# Nanobody Design Against a MerR Family Regulator

The target is the transcriptional regulator, MerR family (Duplicated domains), from Eubacteriales, or possibly one domain of it.

Target sequence: MKSYRPIELAKMFNLHSNTIRFYESIGYISKASRKPNGYREFTDKHILQLTICRHILGYRYTNRHIRDTGKLIIICSAESKLIEGKQYAQDYIKIIQNEIEIAEKTAQLLHKWAELKRDTDNSDSIEKFYTRNEVACLLGVTSEAVRNWERNDLIKSDKRGYRNAVLFNNIDLDRIRIIYMLRQTGYSMSAIHRCLMVYDKGQTELVVAALNKTDERELLSVGDCWLSELKKLESAAEEIPLIFDKLKES

Starting nanobody, numbered sequentially along the chain: QVQLQESGGGLVQAGGSLRLSCTVSGRLGDASALGWFRQAAGKGREFVAAMNRYGVLTYHTDSVKGRFTISKDSAKNTMYLQMNSLKPEDTAVYYCAHFGSLKSAQRPEKVENWGQGTQVTVSS

Predicted complex (target, then binder):
């Protein structure tokens, strides 16, 4: 059985050796054996655990649900909870794929906005309605987050259902996706509000300026970068269940 | 910029063994992959084997499974292809390849960087 010092793993993963020790200390990898001289001795099992860590950590623009699930996977790996960890890894892929779907739709909407075109309402023949809880579930946020966007006048719906509950249609959902993307990529509530006020007044050419950007390409880049980061994360996530299979064999 | 350099090709009798090496320089992404393709005369490049950047997940095409083994020496940034029980139909130029992800590693159009290639000839 081959063993490794912290510095050897650090070189392998392009990390500082202190990062390896830190991961051990917080339970992201299992405790190393000690040589008679007291020095840490890591094994191929730790290489698998570190690979999982690198496939989950350090991606930008992830939502809370993605990050929380990623931490559960890492802890399961380090604690040899391999059945549960593999299940979380499979769920993780689905969560990321849902976010990619949102990001793709949002990028398309931003390109339409950037073209300064007013689409006539090309409504689909099927109109679907969503409750606040359904919208929150689709985006992986709390219902309180959606309520906060309503209170800040970012989204308004006149549609009501059973017991006067607020309903959102697909046009409302598209707007909420844009709000969500702008929040995920760091825009303030006031910047988003300015953008949406300008858009609502039919001044779509001013949307970029309302977001305090110098040109249209910076705004399009935000959406494309979000999507690009999520696709990198998806590719990494698809390996994780296979790494759990290798851990089971060790 | 990722650079790849193969070595270890040559002439060998059928049933023999050969080990190819690929030295990797430059920065690899965490989810990137490395692999081997081969190109016989008059044919396209075909997938042989691939592994994730860390060498912990490996794949081999069916025709070489059990005979060829892809591996990595992480200390030397070197990928190997150990080829045992060689057959005349294994004769080809072998290319080391770098990919952005393991998912794309079986498709030559997804290769980001190629090595120069090394000739392997298996005589009957």
């Amino acid at each position: 059985m081959k063993s490794y010092r912290p510095i050897e793993l650090a070189k392998m993963f392009n990390l500082h050796s202190n990062t390896i020790r830190f991961y051990e200390s917080i339970g992201y990898i299992s405790k190393a054996s000690r040589k008679p001289n007291g020095y840490r001795e890591f094994t191929d099992k730790h290489i698998l655990q570190l690979t999982i860590c690198r496939h989950i950590l350090g991606y930008r623009y992830t939502n809370r649900h993605i990050r929380d699930t990623g931490k559960l996977i890492i802890i399961c790996s380090a604690e040899s909870k391999l059945i549960e960890g593999k299940q979380y890894a499979q769920d993780y892929i689905k969560i990321i794929q849902n976010e990619i779907e949102i990001a793709e739709k949002t990028a398309q909407l931003l390109h339409k906005w950037a073209e300064l075109k007013r689409d006539t309402d090309n409504s689909d023949s099927i109109e679907k309605f969503y409750t606040r809880n359904e919208v929150a579930c689709l985006l992986g946020v709390t219902s309180e987050a959606v309520r906060n966007w309503e209170r800040n006048d970012l989204i308004k719906s006149d549609k009501r259902g059973y017991r006067n509950a607020v309903l959102f249609n697909n046009i409302d959902l598209d707007r909420i996706r844009i709000i969500y993307m702008l929040r995920q990529t760091g825009y303030s509530m006031s910047a988003i509000h300015r953008c949406l006020m300008v858009y609502d007044k039919g001044q779509t050419e001013l949307v970029v300026a309302a977001l305090n950007k110098t040109d249209e390409r910076e705004l399009l880049s935000v959406g494309d970068c979000w999507l690009s980061e999520l696709k990198k994360l998806e590719s990494a996530a698809e390996e994780i269940p296979l790494i759990f299979d290798k851990l089971k064999e060790s | 910029q990722v650079q790849l350099q193969e070595s270890g090709g040559g002439l060998v009798q059928a049933g023999g063994s050969l080990r190819l090496s690929c030295t990797v320089s430059g920065r690899l992404g965490d989810a990137s992959a490395l692999g081997w393709f081969r190109q016989a005369a008059g044919k396209g490049r075909e997938f042989v084997a691939a592994m994730n950047r860390y060498g912990v997940l490996t794949y081999h095409t069916d025709s070489v499974k059990g005979r060829f083994t892809i591996s990595k020496d992480s200390a030397k940034n070197t990928m190997y292809l150990q080829m045992n029980s060689l057959k005349p139909e294994d004769t080809a130029v072998y290319y080391c390849a770098h990919f952005g992800s393991l998912k794309s590693a079986q498709r030559p159009e997804k290769v980001e960087n190629w090595g120069q290639g090394t000739q392997v000839t298996v005589s009957s």

Every structure and binding outcome described here was computed rather than measured.

## 1. A31→G

The binder's A31, in CDR1, rested against target A236. Removing its methyl group was predicted to be tolerated, with essentially no change in binding, and the starting design remained the current lead. Glycine only grazed target H55, Y59, A236 and E239. The methyl contact apparently contributed little.

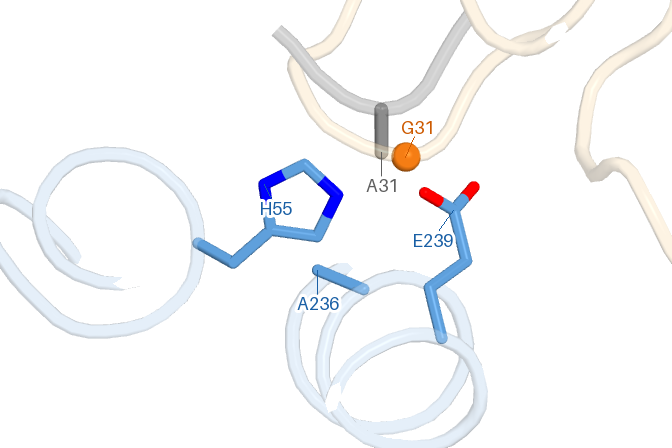
A31→G beside target H55, A236 and E239, with the old side chain gray, the new one orange and target residues blue. These views use one predicted model apiece and draw its polar contacts as dashes; the text counts only contacts that most of the models share.

## 2. D30→N + S32→N

In the binder's CDR1, D30 formed a salt bridge with target R54, while S32 had no lasting target contact. The calculation favored this mutant, which became the current lead. N30 lay against R54 and hydrogen-bonded to its backbone, while N32 made no steady contact. Unlike aspartate, asparagine can donate a hydrogen bond, which may have outweighed the lost charge pair, although neither change was tested alone.

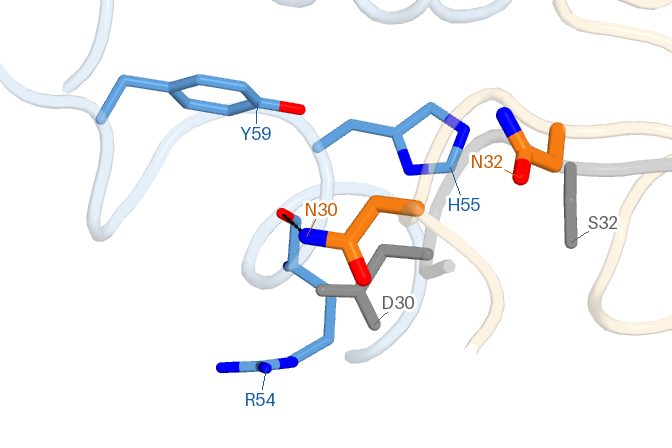
D30→N + S32→N with target R54, H55 and Y59.

## 3. Y54→D + L57→E

In CDR2, binder Y54 packed against target F13, R54 and H55, and binder L57 against E239, L242 and I243. The mutant was far less likely to bind, by the model, and was dropped. No reliable pose emerged. Both changes put negative charge against partly nonpolar surfaces, where shedding water is costly, and E57 may also have repelled target E239.

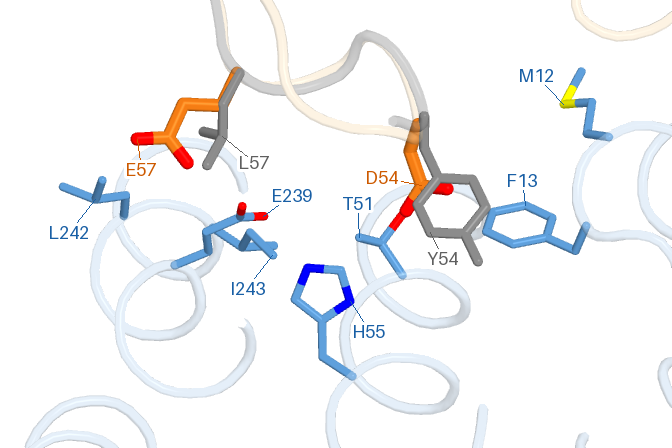
Y54→D + L57→E overlaid on the earlier design's pose, with target M12, F13, T51, H55, E239, L242 and I243.

## 4. A31→K + L57→R

Binder A31 sat against target S235 and A236, and binder L57 against E239, L242 and I243. This pair was predicted to be severely damaging and was discarded. The model could not place the nanobody with confidence. Although arginine might have paired with E239, it was probably a poor partner for L242 and I243. Lysine may also have been too long for position 31.

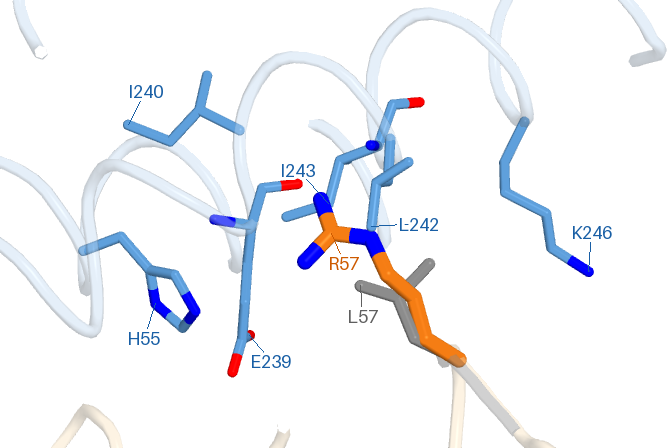
L57→R overlaid on the earlier design's pose, with target H55, E239, I240, L242, I243 and K246.

## 5. N52→T + Y59→W

The binder's N52 hydrogen-bonded to target E239, and the binder's own Y59 brushed target L242. With these CDR2 changes the modelled interaction got much weaker, so the current lead stood. T52 touched E239 without the hydrogen bond, and W59 had no steady target contact. Threonine may have been too short to make that bond, though the tryptophan could have shared the blame.

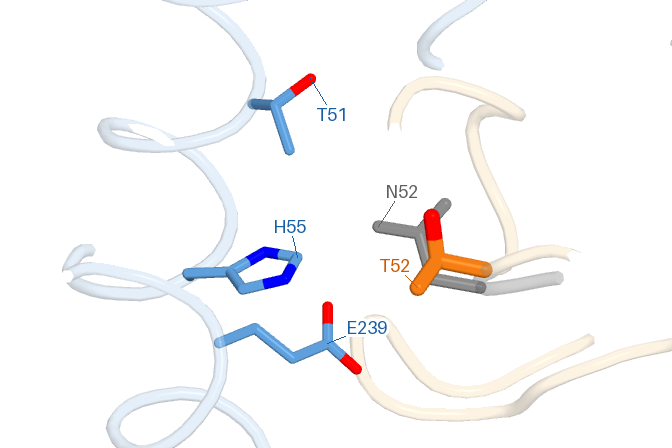
N52→T with target T51, H55 and E239.

## 6. A31→G + S101→A

Binder A31 contacted target S235 and A236, while binder S101, in CDR3, only skimmed S235. The combination was predicted to boost binding and became the current lead.

G31 lightly touched S235, A236 and E239, and A101 stayed at the edge of S235. Elsewhere, binder N30 lost its packing against target R54 but gained a hydrogen bond to target Y59. Binder N52 now packed against E239, and binder K103 against E238. Smaller side chains may have let the loops settle more closely. A31→G alone had been neutral, but in a different background, so the gain could not be assigned to S101→A.

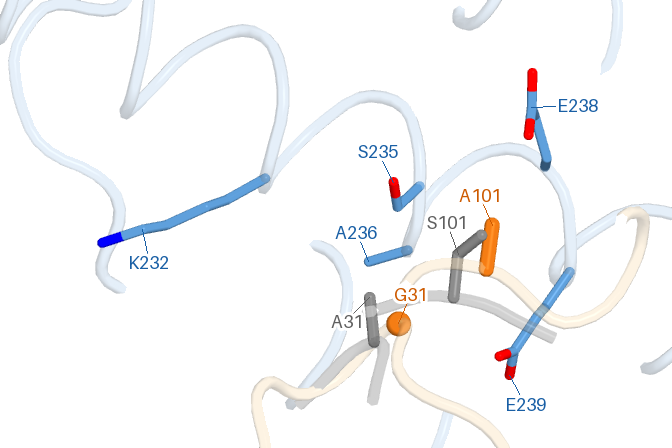
A31→G + S101→A with target K232, S235, A236, E238 and E239.

## 7. N32→K + Y54→M

Binder N32 just reached target E239, and binder Y54 lay against F13, T51 and H55. The calculation strongly disfavored the mutant, and it was set aside. K32 found no steady partner. M54 touched target M12 and F13 but no longer T51 or H55, and binder L57 lost contact with K246. A flexible chain probably replaced the flat aromatic ring poorly, although the lysine's effect was not separated out.

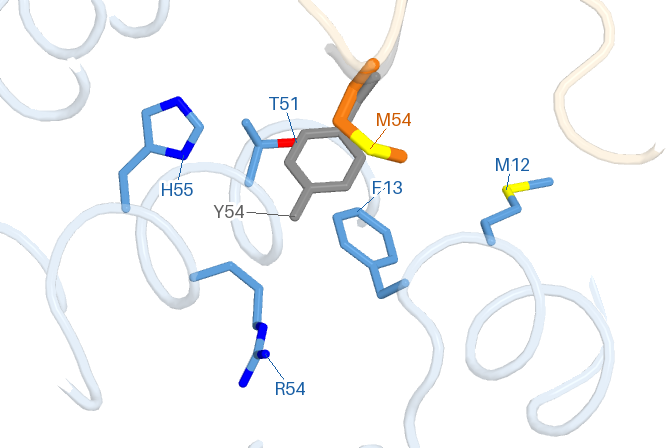
Y54→M with target M12, F13, T51, R54 and H55.

## 8. G100→D + L102→R

In the binder's CDR3, G100 grazed target S235 and L102 packed against E239. These changes were predicted to diminish binding sharply and were not kept. D100 made no lasting contact, and R102 lay against S235 instead of pairing with E239. Binder N30 lost its bond to the R54 backbone, while binder N52 and K103 lost their packing on E239 and E238. Losses across all the CDRs suggested that the whole binding face had shifted.

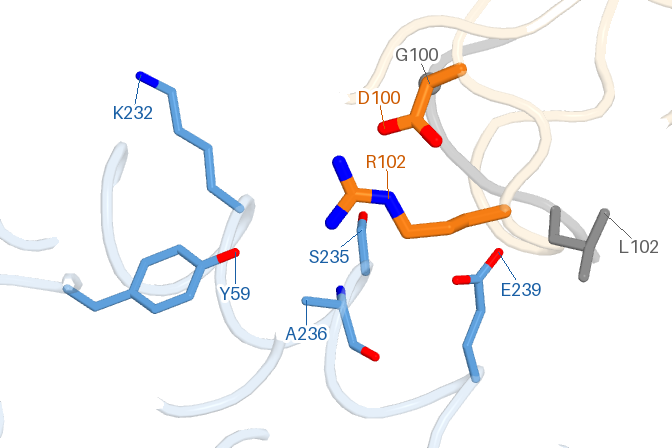
G100→D + L102→R with target Y59, K232, S235, A236 and E239.

## 9. G31→I + K103→R

Binder G31 lay lightly against target S235, A236 and E239, while binder K103 packed against E238 and formed a salt bridge with it. By the model, the mutant was much less likely to bind, and the current lead was retained.

R103 kept the E238 contacts and added a hydrogen bond to S235. However, I31 had no steady contact, binder N30 lost its bonds to target R54 and Y59, and binder N52 stopped packing against E239. The bulky isoleucine may have displaced CDR1, though arginine could not be cleared. An added hydrogen bond did not guarantee a better prediction.

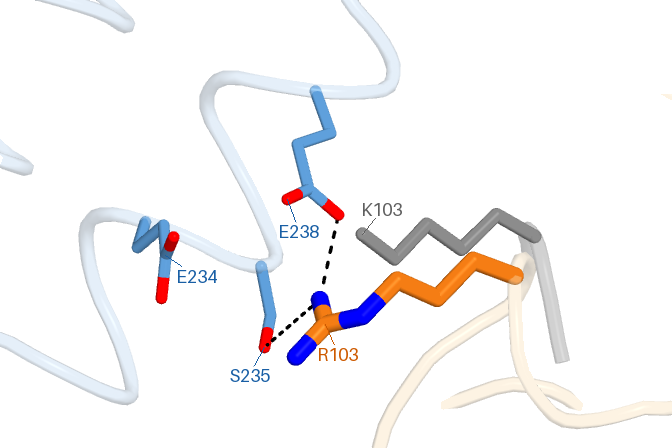
K103→R with target E234, S235 and E238.

## 10. Y54→W + L57→W

Binder Y54 contacted target F13, T51 and H55, and binder L57 contacted E239, L242, I243 and K246. The double tryptophan mutant was heavily disfavored by the calculation and went no further. Its pose was too uncertain to read contacts from. One or both rings may have been too large, suggesting that shape mattered as well as hydrophobicity.

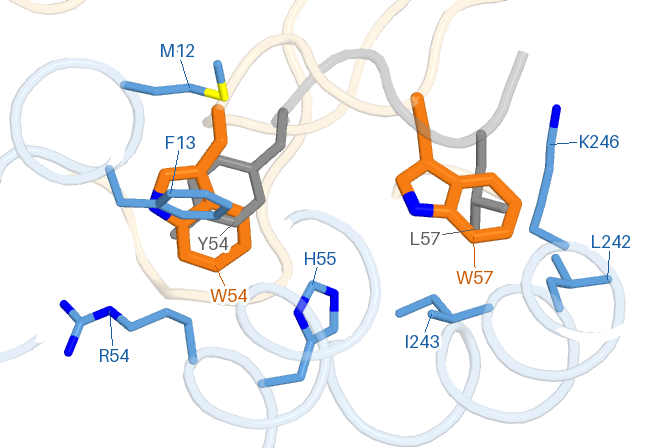
Y54→W + L57→W with target M12, F13, R54, H55, L242, I243 and K246.

## 11. L102→I + K103→L

Binder L102 rested on target E239, and binder K103 made the salt bridge to E238. The pair was predicted to be highly damaging, leaving the current lead in place. No dependable pose was found. Leucine at 103 could not form a salt bridge, a plausible cause, but isoleucine's branching near the backbone may also have disturbed the loop.

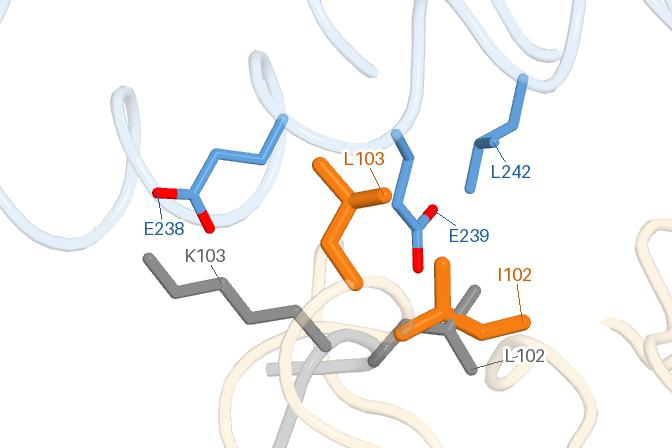
L102→I + K103→L with target E238, E239 and L242.

## 12. N52→R

Binder N52 both hydrogen-bonded to target E239 and packed against it. This single change was predicted to diminish binding drastically and was rejected. The model gave no trustworthy placement, even though arginine's charge complemented the glutamate. Together with the threonine mutant, this suggested that the site needed asparagine's particular reach and hydrogen-bond geometry.

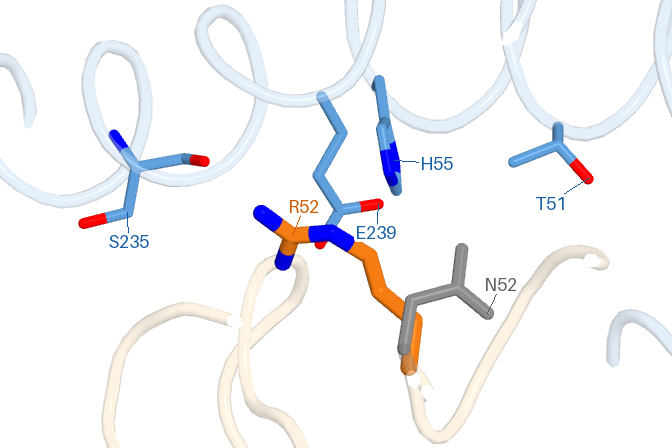
N52→R overlaid on the earlier design's pose, with target T51, H55, S235 and E239.

## 13. N52→H + L57→K

Binder N52 engaged target E239, while binder L57 covered E239, L242, I243 and K246. The modelled interaction got far weaker, and neither change was carried forward. The pose was again unresolved. Histidine's ring may not have reproduced the amide's bond, and lysine would have brought charge near both nonpolar residues and the like-charged K246.

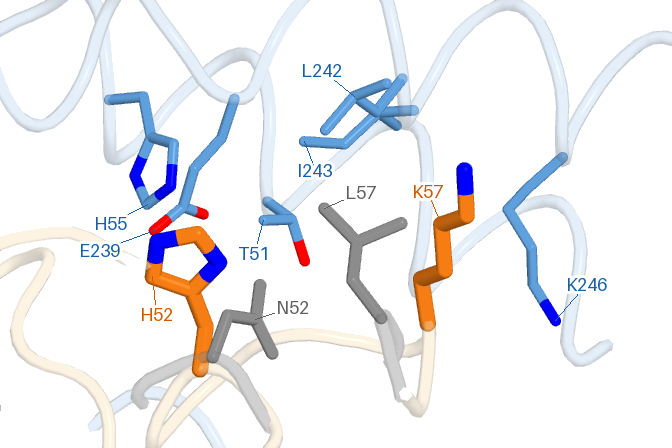
N52→H + L57→K overlaid on the earlier design's pose, with target T51, H55, E239, L242, I243 and K246.

## 14. G29→D

The binder's G29, in CDR1, had no steady target contact. Aspartate here was predicted to be advantageous, and the mutant became the current lead. D29 packed against target K232 and formed a salt bridge with it. Binder N30 regained its packing on target R54 and gave up its bond to target Y59. The gain probably came from adding a charge pair at a previously unused position while preserving the central contacts.

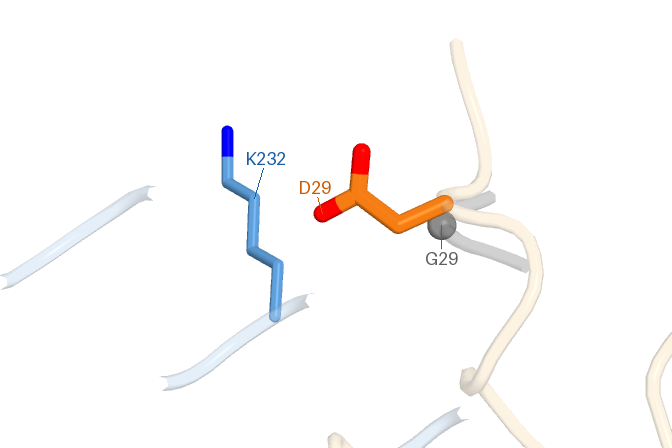
G29→D with target K232.

## What this target wants from a binder

The best design carried G29→D + D30→N + A31→G + S32→N + S101→A. It was predicted to bind far better than the start, with a confidently modelled interface.

Final sequence: QVQLQESGGGLVQAGGSLRLSCTVSGRLDNGNALGWFRQAAGKGREFVAAMNRYGVLTYHTDSVKGRFTISKDSAKNTMYLQMNSLKPEDTAVYYCAHFGALKSAQRPEKVENWGQGTQVTVSS

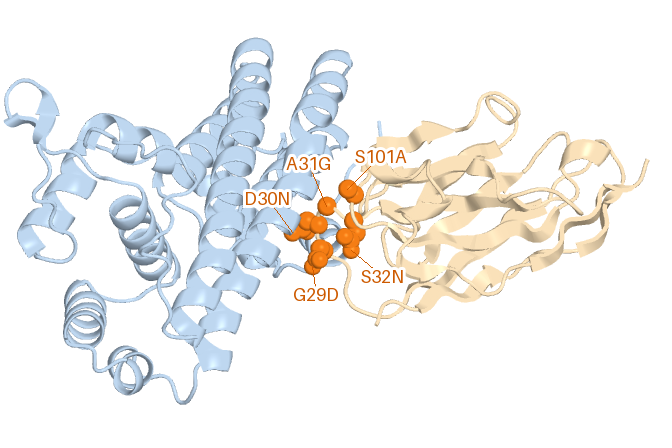
The final complex, with the target pale blue, the binder pale orange and side chains that differ from the start as orange spheres.

The predictions favored keeping the binder's CDR2 intact: an amide at 52 for target E239, tyrosine at 54 against F13, R54 and H55, and leucine at 57 against E239, L242, I243 and K246. In CDR3 they favored leucine at 102 on E239 and lysine at 103 paired with E238. Binder V56 on target L48 and T51, and framework S74 on target M12, completed the interface but were never varied.

Around this core, the favored binder had an acid at 29 for target K232, asparagine at 30 for the R54 backbone, and small residues at 31, 100 and 101.

The predictions argued against charge or extra bulk at binder positions 54 and 57, long or branched side chains at 31, and replacing N52. They also gave no support for adding positive residues simply because target E239 was nearby. Most of these cautions came from paired changes, and only N52→R was shown to be damaging by itself in the model.